Target: Plasmid stabilization protein from Devosia, possibly a single domain of it: MPLKIKRLPLARADRLDIWLHIAADNISAADRLTDRLDEIVHRLSEFPEAGPSRPELGAGIRLYPVDNFLIFYRVAGDAIEIVRILHAARDITPDLLSD

Starting antibody Fv, numbered sequentially along each chain: VH: EVKLVESEGGLVQPGSSMKFSCTASGFNLELFMMAWVRQVPGKGLEWVANIFVLGDGKDYLDSLKSRFIISRDNAKNILYLQMSSLKSEDTATYYCARQDISLGMEYWGQGTTLTVSS VL: DIVMTQSQKFMSTSVGDRVSVTCKASQNIGYFVAWYQQKPGQSPKALIYSASYLHSGVPDRFTGSGSGTDFTLTINNVQSEDLAYFCQQDYNLRSTFGGGTKLEIK

Modelled complex:
């Protein structure tokens, strides 16, 4: 049974920011990437162990790479929480993943 | 550049064991699921096994799970396939591949050939 | 296991033609189909993911379509090469492949 999907406020903002940044040059590419991010979130709800654990970034934190971005998530009860979606070249620290 | 290189293949007798390695470069193995796929000459592709990022989940083609073991050494960026009790029907070219939960198998090694013959 | 069936093992065609390679899944697998091209003596090359999306660097003469159980790879402007095409499901991560379809250029 797939987990429920909860997109935390910063993850929702991250997704929009990614779309806006890419859509400034290419709306179709922005749509394709965000569609792919949404599909990966759905697949992670079915296979939550697909991404590696990163406990140094926070309890229960896992990540999954999608192109040049990382989806940060954790399992919380019957839900998968999407915490952030950040560019892979960015310095990722625990405070970026704080609620 | 993403690159996957399988270890050298060989000719072995039935009942023998063989271990393939697959060395990854251009990406961190620890971030990705990996798979082994084999191909009998002139025939189609057959999935052999896959393994989750920490080695905590493994799955196999049902007919192979008693004889084949997939494993990984993330520190060395190497994927392994241990094959035992080899049979003539295991004769194939073996590929390692990087598996994605959405893209399928985007990157493949060059392949390594196992021949099991008396 | 989910069976992927490519009913035509060989298809005769000519350079410049439009060819459709089909693949049927034994159960509904949504959009979780990939297509691969393989040249003799080489490893497979990924063409299509999620039924219809092109991998980077793949020419747009390749088109993927379908959902559920019936999937099609359409090849426009067939080139003069001895190539095979395979479908793959990855719905449950226990990947299975179609038997392949080889184009024979006449």
């Amino acid at each position: 049974m797939p987990l429920k999907i909860k997109r935390l406020p910063l993850a929702r903002a991250d997704r929009l920011d990614i779309w806006l940044h890419i859509a400034a040059d290419n709306i179709s590419a922005a749509d394709r990437l965000t569609d792919r991010l949404d599909e990966i979130v759905h697949r992670l709800s079915e296979f939550p162990e697909a991404g590696p654990s990163r406990p140094e970034l926070g309890a229960g934190i896992r990540l999954y790479p999608v192109d040049n971005f990382l989806i940060f998530y954790r399992v919380a009860g019957d839900a998968i929480e999407i915490v952030r979606i950040l560019h892979a070249a960015r310095d990722i620290t625990p405070d970026l993943l704080s609620d | 550049e993403v690159k996957l290189v399988e270890s050298e293949g060989g000719l072995v007798q039935p009942g023998s064991s063989m271990k393939f390695s697959c060395t990854a470069s251009g990406f961190n193995l620890e971030l990705f699921m990996m798979a082994w796929v084999r191909q009998v000459p002139g025939k189609g592709l057959e999935w052999v096994a896959n393994i989750f990022v920490l080695g905590d989940g493994k799955d196999y083609l049902d007919s192979l799970k008693s004889r084949f073991i997939i494993s990984r050494d993330n520190a060395k960026n190497i994927l392994y396939l241990q094959m035992s009790s080899l049979k003539s029907e295991d004769t194939a070219t073996y590929y390692c591949a990087r598996q994605d939960i959405s893209l399928g198998m985007e990157y493949w090694g060059q392949g390594t050939t196992l021949t099991v013959s008396s | 296991d989910i069976v992927m069936t490519q009913s035509q093992k060989f298809m005769s065609t000519s350079v410049g033609d439009r060819v459709s390679v089909t693949c049927k899944a034994s159960q509904n697998i949504g959009y979780f189909v990939a297509w691969y091209q393989q040249k003799p003596g080489q490893s497979p090359k990924a063409l299509i993911y999620s039924a219809s999306y092109l991998h980077s660097g793949v020419p747009d003469r390749f088109t993927g379509s379908g959902s559920g159980t019936d999937f099609t790879l359409t090849i426009n402007n067939v080139q003069s090469e001895d190539l095979a095409y395979f479908c793959q499901q990855d719905y449950n991560l226990r990947s299975t492949f179609g038997g392949g379809t080889k184009l024979e250029i006449k």

All structures and binding effects here are computed predictions, not measurements.

## Mutant 1

Q: Heavy-chain I101, in CDR-H3, sits against target I40, R43, L44, A50 and Y64, and its backbone hydrogen-bonds to R43 and Y64. Say we engineer I to L at position 101. Is the prediction a gain, a loss or no real change in binding?

A: A gain. L101 keeps the backbone bonds and trades I40 for F47. Leucine branches farther from the backbone, which may suit this largely hydrophobic pocket. Light-chain Y53 also gains a hydrogen bond to target D35. This mutant becomes the baseline, the best design so far.

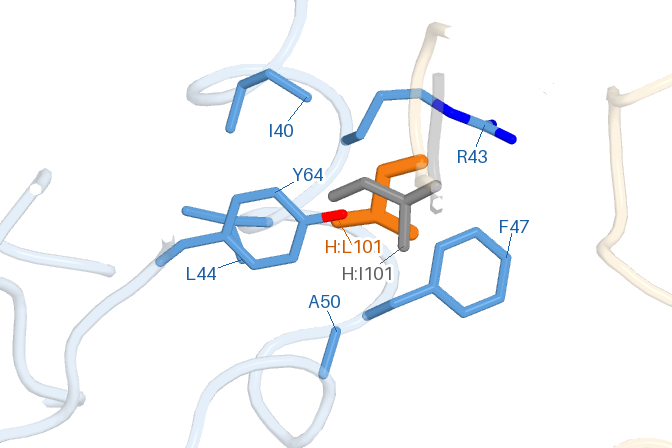
Heavy-chain I to L at position 101, with the old side chain gray, the new one orange, and target I40, R43, L44, F47, A50 and Y64 blue. Only one of the repeated predictions is pictured each time, with dashes for its possible hydrogen bonds; the description keeps to bonds found in a majority of the models.

## Mutant 2

Q: Heavy-chain F52 and L103 touch target E49 and R36 respectively, and the light-chain D90 backbone bonds to target R43. Do heavy-chain F to Y at position 52 and L to F at 103, with light-chain D to G at 90, weaken or strengthen predicted binding?

A: They weaken it greatly. Those contacts persist and heavy-chain S102 gains a hydrogen bond to target E39, but light-chain Y31 and Y49 lose target E39 and R36 respectively. The light chain may have shifted, though no single edit can be blamed. The baseline stays.

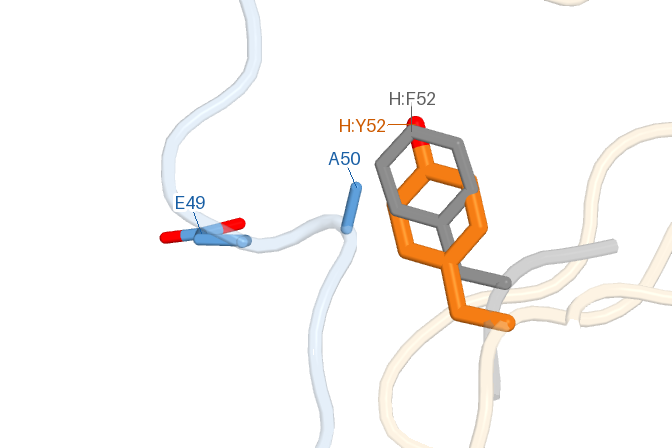
Heavy-chain F to Y at position 52, with target E49 and A50.

## Mutant 3

Q: Heavy-chain L54, in CDR-H2, has no consistent target contact. What is the predicted binding consequence of L to D at position 54?

A: Improvement. D54 has no consistent contact either, so contacts do not explain it. An exposed site may simply suit a charged side chain. The edit joins the baseline.

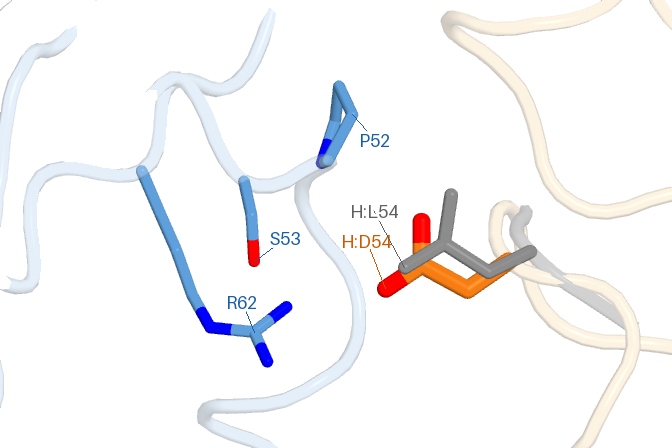
Heavy-chain L to D at position 54, with target P52, S53 and R62.

## Mutant 4

Q: Heavy-chain S102, in CDR-H3, rests against target helix residues E39 and I40. If the baseline acquires S to T at position 102, which way does modelled binding move?

A: Probably nowhere. T102 keeps those contacts and hydrogen-bonds to target R36, but the similar side chain seems to add little. The edit is dropped.

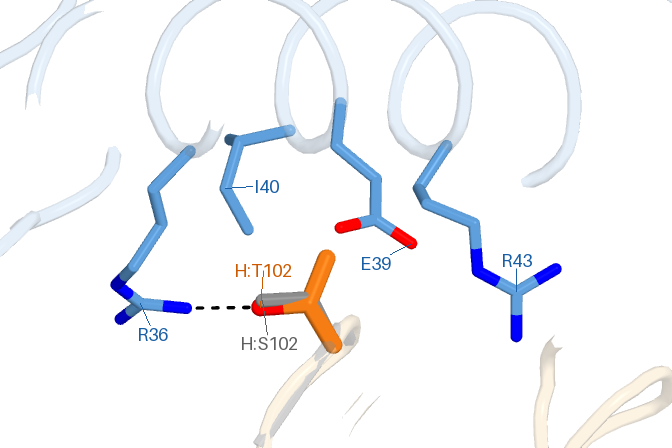
Heavy-chain S to T at position 102, with target R36, E39, I40 and R43.

## Mutant 5

Q: Heavy-chain F32, in CDR-H1, touches target P65. In CDR-H2, F52 meets target E49 and A50, and V53 meets A50, G51 and P52. Say we engineer F to Y at position 32, F to L at 52 and V to P at 53. Predicted gain, loss or no real change?

A: Gain. Y32 and P53 keep the old contacts, while L52 keeps only E49. Heavy-chain M33 now reaches target A50, and heavy-chain D54 touches target P52 and hydrogen-bonds to the S53 backbone. CDR-H2 may sit better against this target loop, though the credit cannot be divided. All three edits enter the baseline.

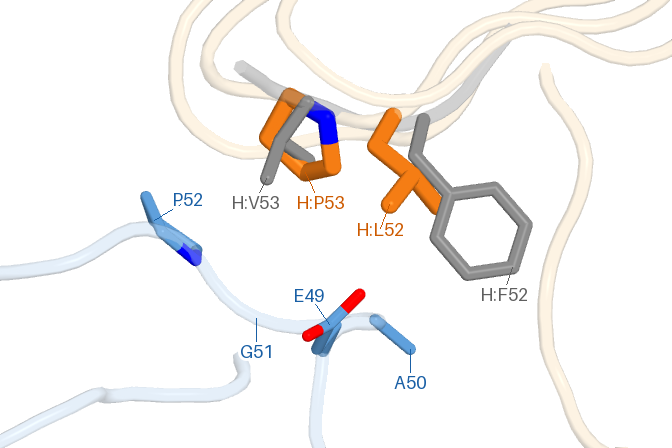
Heavy-chain V to P at position 53 and F to L at 52, with target E49, A50, G51 and P52.

## Mutant 6

Q: Light-chain Y31, in CDR-L1, only grazes target E39. Does Y to W at position 31 weaken or strengthen the modelled association?

A: Neither. W31 hydrogen-bonds to E39, and heavy-chain S102 to target R36. Such bonds may merely replace bonds to water. The baseline is unchanged.

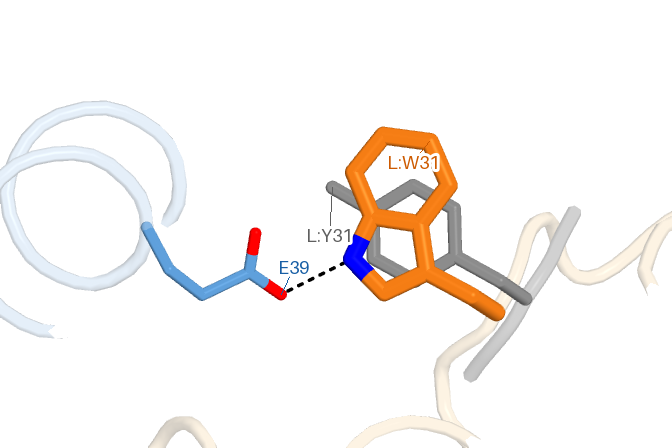
Light-chain Y to W at position 31, with target E39.

## Mutant 7

Q: Heavy-chain M33 and L103 lie against target A50 and R36 respectively, and light-chain S50 brushes target E39. What verdict describes predicted binding after heavy-chain M to F at position 33 and L to Y at 103, with light-chain S to H at 50?

A: Decline. Y103 stays against R36 and hydrogen-bonds to it and target D67, but F33 only skims target A50 and Y64, and H50 remains marginal at E39. The rings may fit poorly, though none is tested alone. All are discarded.

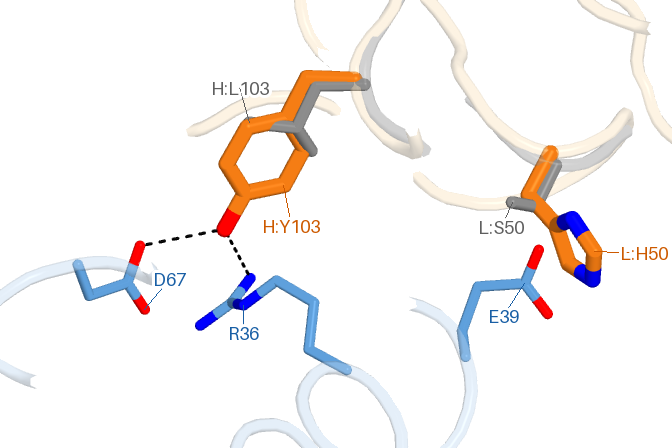
Heavy-chain L to Y at position 103 and light-chain S to H at 50, with target R36, E39 and D67.

## Mutant 8

Q: Heavy-chain P53 nestles against target A50, G51 and P52. If the baseline acquires P to A at position 53, where is binding expected to go?

A: It probably stays flat. A53 keeps only the P52 contact, suggesting that the proline ring is not essential. The baseline retains proline.

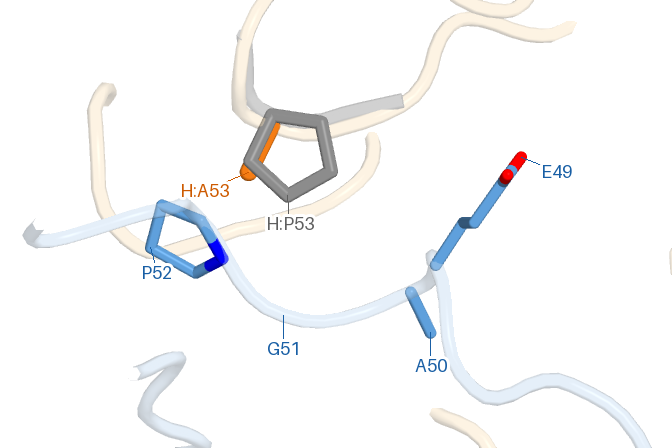
Heavy-chain P to A at position 53, with target E49, A50, G51 and P52.

## Mutant 9

Q: Heavy-chain E30, in CDR-H1, forms a salt bridge with target R54. Say we engineer E to W at position 30. Gain, loss or no real change in computed binding?

A: No real change. W30 lies against target P52, R54 and L63, and this packing may offset the lost charge pair. E30 stays.

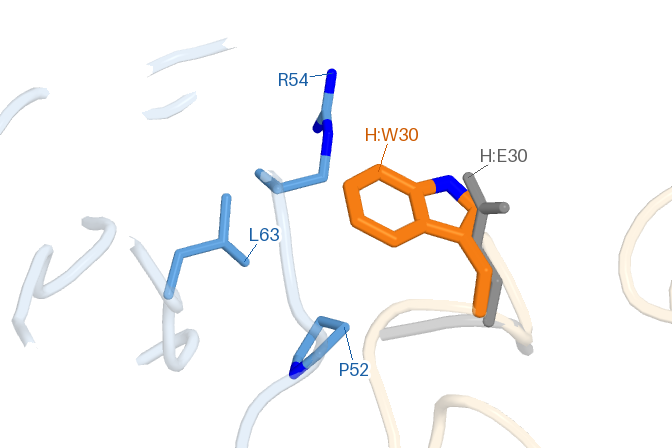
Heavy-chain E to W at position 30, with target P52, R54 and L63.

## Mutant 10

Q: Heavy-chain L101 sits among target R43, L44, F47, A50 and Y64, with backbone bonds to R43 and Y64. Does L to R at position 101 weaken or strengthen predicted binding?

A: It weakens it greatly, and the complex can no longer be modelled reliably. Arginine would probably bury a positive charge in a hydrophobic pocket beside R43. L101 stays.

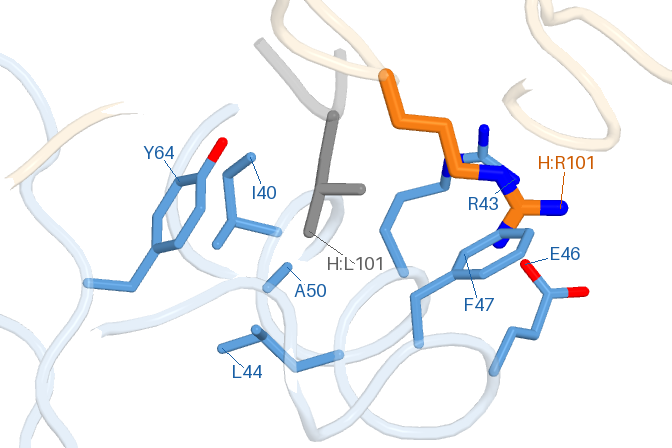
Heavy-chain L to R at position 101, overlaid on the baseline's pose, with target I40, R43, L44, F47, A50 and Y64.

## Mutant 11

Q: Heavy-chain D100, in CDR-H3, forms a salt bridge with target R36 and a hydrogen bond to Y64. What is the predicted effect of D to L at position 100?

A: Decline. L100 touches Y64 but makes neither polar link, and heavy-chain L101 loses its backbone bond to target R43. The carboxylate likely both grips the target and positions the loop. D100 stays.

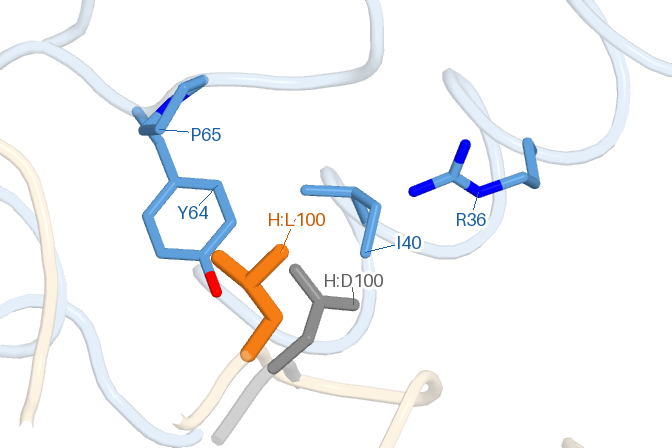
Heavy-chain D to L at position 100, with target R36, I40, Y64 and P65.

## Mutant 12

Q: Light-chain F32, in CDR-L1, leans against target R43. If the baseline acquires F to Y at position 32, which way does predicted binding move?

A: Probably nowhere. Y32 makes the same contact, and its hydroxyl apparently contributes little. The edit is not kept.

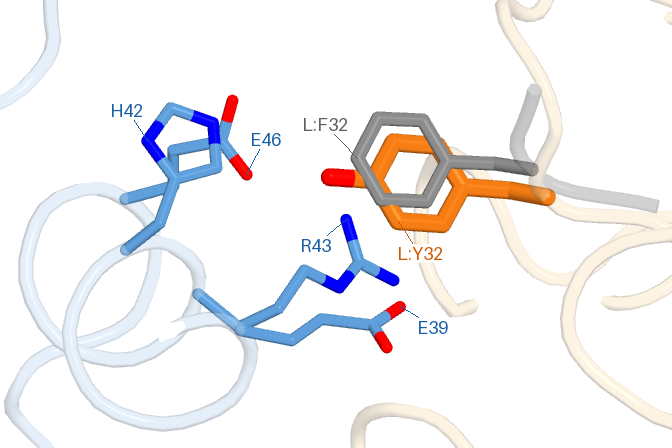
Light-chain F to Y at position 32, with target E39, H42, R43 and E46.

## Mutant 13

Q: Say we instead engineer F to T at light-chain position 32, replacing the ring beside target R43. Predicted gain, loss or no real change?

A: No real change. T32 scarcely reaches R43, while light-chain Y53 gains a hydrogen bond to target D35. Either the ring matters little or that bond compensates. F32 stays.

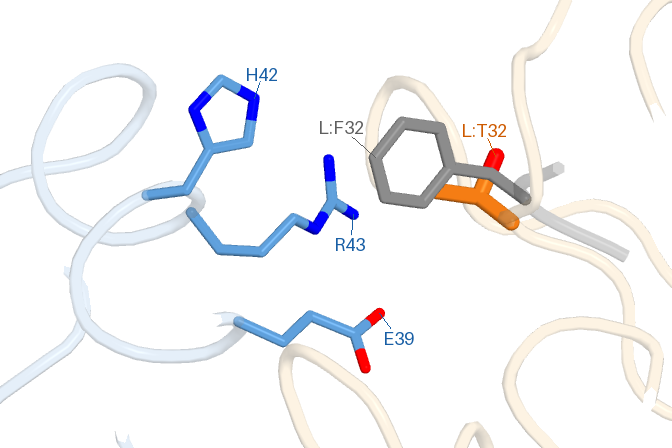
Light-chain F to T at position 32, with target E39, H42 and R43.

## Mutant 14

Q: Light-chain D90, in CDR-L3, hydrogen-bonds to target R43 through its backbone. Does D to V at position 90 weaken or strengthen the modelled association?

A: Neither. V90 keeps the bond, which presumably does not need an acidic side chain. The baseline holds.

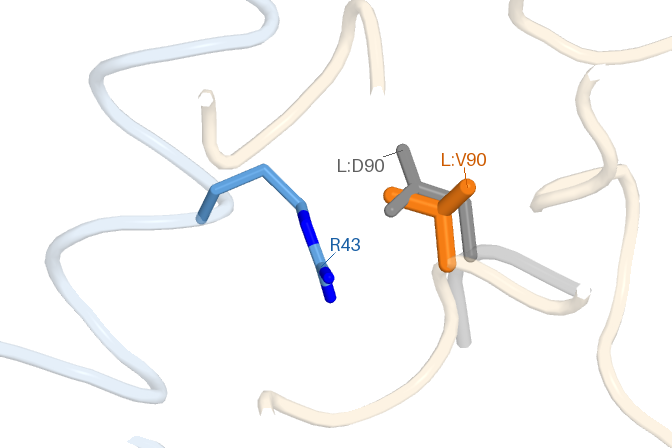
Light-chain D to V at position 90, with target R43.

## Mutant 15

Q: Light-chain S50, in CDR-L2, makes only glancing contact with target E39. What binding consequence is predicted for S to T at position 50?

A: None. T50 hydrogen-bonds to E39, and heavy-chain S102 to target R36. As in mutant 6, these bonds appear to be worth little. S50 stays.

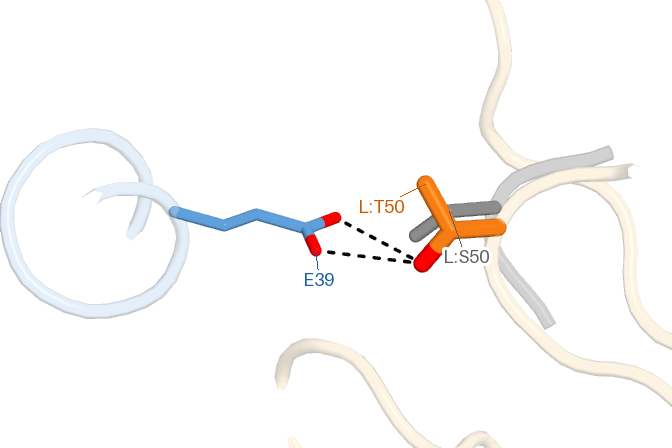
Light-chain S to T at position 50, with target E39.

## Mutant 16

Q: Heavy-chain L52 touches target E49, while light-chain F32 and the D90 backbone engage target R43. If the baseline acquires heavy-chain L to G at position 52, with light-chain F to Y at 32 and D to F at 90, where does predicted binding move?

A: It most likely stays level. G52 loses E49, but Y32 touches R43 and E39 and hydrogen-bonds to the latter. F90 keeps the backbone bond, and heavy-chain S102 bonds to target R36. These changes may cancel, or each may be minor. None is kept.

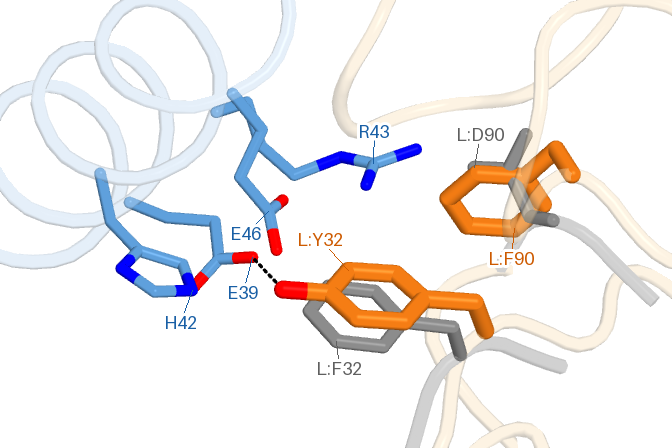
Light-chain F to Y at position 32 and D to F at 90, with target E39, H42, R43 and E46.

## Mutant 17

Q: In the current baseline, heavy-chain S102 only brushes target R36, E39 and I40. Say we engineer S to N at position 102. Predicted gain, loss or no real change?

A: No real change. Like threonine, N102 hydrogen-bonds to R36 and rests against E39 and I40. Various small polar residues seem to serve equally here. S102 stays.

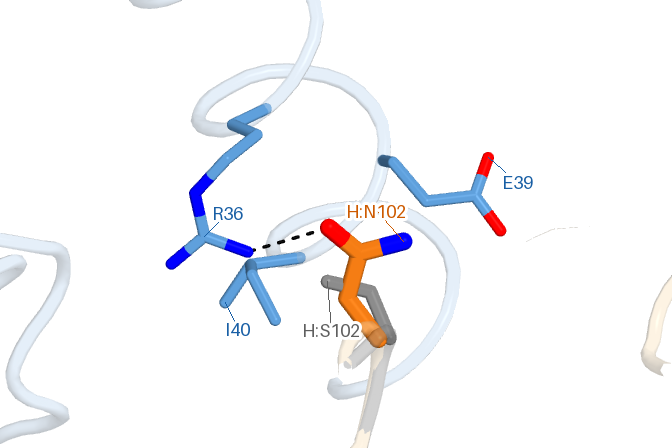
Heavy-chain S to N at position 102, with target R36, E39 and I40.

## Mutant 18

Q: Heavy-chain D100 bonds to target R36 and Y64. Light-chain framework residue Y49 touches target R36, and light-chain L93, in CDR-L3, touches target F47. Do heavy-chain D to R at position 100, with light-chain Y to G at 49 and L to D at 93, weaken or strengthen predicted binding?

A: They weaken it greatly, leaving no trustworthy model of the complex. R100 could repel R36, G49 removes a ring beside it, and D93 brings charge to hydrophobic F47. Any of these could contribute, and the baseline stays.

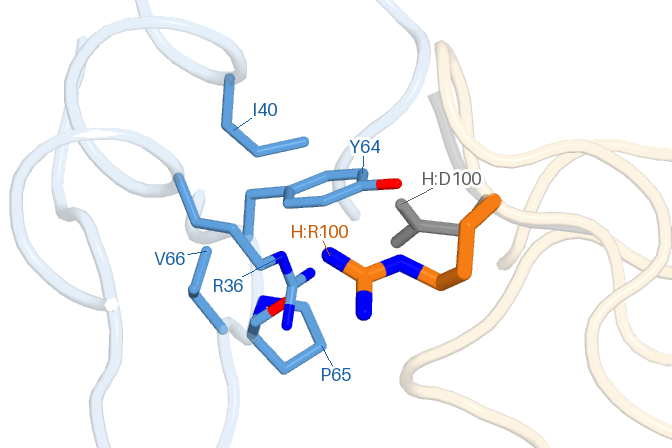
Heavy-chain D to R at position 100, overlaid on the baseline's pose, with target R36, I40, Y64, P65 and V66.

## What the target wants

The best design is mutant 5, with a confidently modelled interface and far better predicted binding than the start. Its edits are all heavy-chain: F to Y at position 32, F to L at 52, V to P at 53, L to D at 54 and I to L at 101.

Final sequence: VH: EVKLVESEGGLVQPGSSMKFSCTASGFNLELYMMAWVRQVPGKGLEWVANILPDGDGKDYLDSLKSRFIISRDNAKNILYLQMSSLKSEDTATYYCARQDLSLGMEYWGQGTTLTVSS VL: DIVMTQSQKFMSTSVGDRVSVTCKASQNIGYFVAWYQQKPGQSPKALIYSASYLHSGVPDRFTGSGSGTDFTLTINNVQSEDLAYFCQQDYNLRSTFGGGTKLEIK

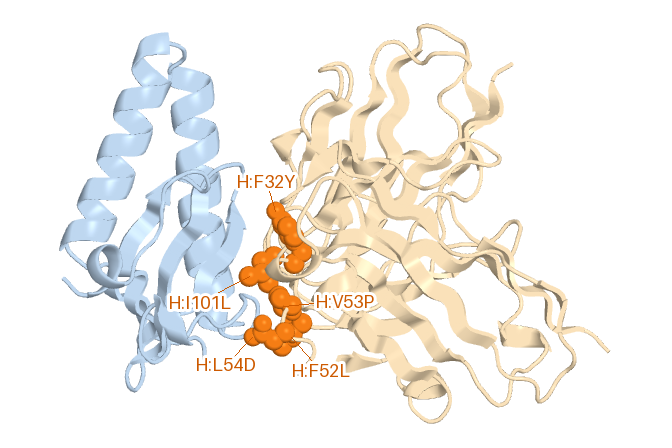
The final complex, with the target pale blue, the binder pale orange and side chains that differ from the start as orange spheres.

The predictions favor a CDR-H3 anchor: leucine at heavy-chain 101 in the pocket formed by target R43, L44, F47, A50 and Y64, and aspartate at heavy-chain 100 facing target R36 and Y64. Along target loop E49 to S53, they favor heavy-chain L52, P53 and D54, although alanine also serves at 53. Supporting contacts include heavy-chain Y32 with target P65, light-chain Y49 with target R36, light-chain L93 with target F47, and the light-chain 90 and 91 backbones with target R43.

Heavy-chain 30 and 102 and light-chain 31, 32, 50 and 90 tolerate the single edits tried, and extra hydrogen bonds to target E39 or R36 bring no clear predicted benefit by themselves. The predictions disfavor arginine at heavy-chain 101 and loss of the acid at 100. Aromatics at heavy-chain 103 also warrant caution, though they appear only in combined edits.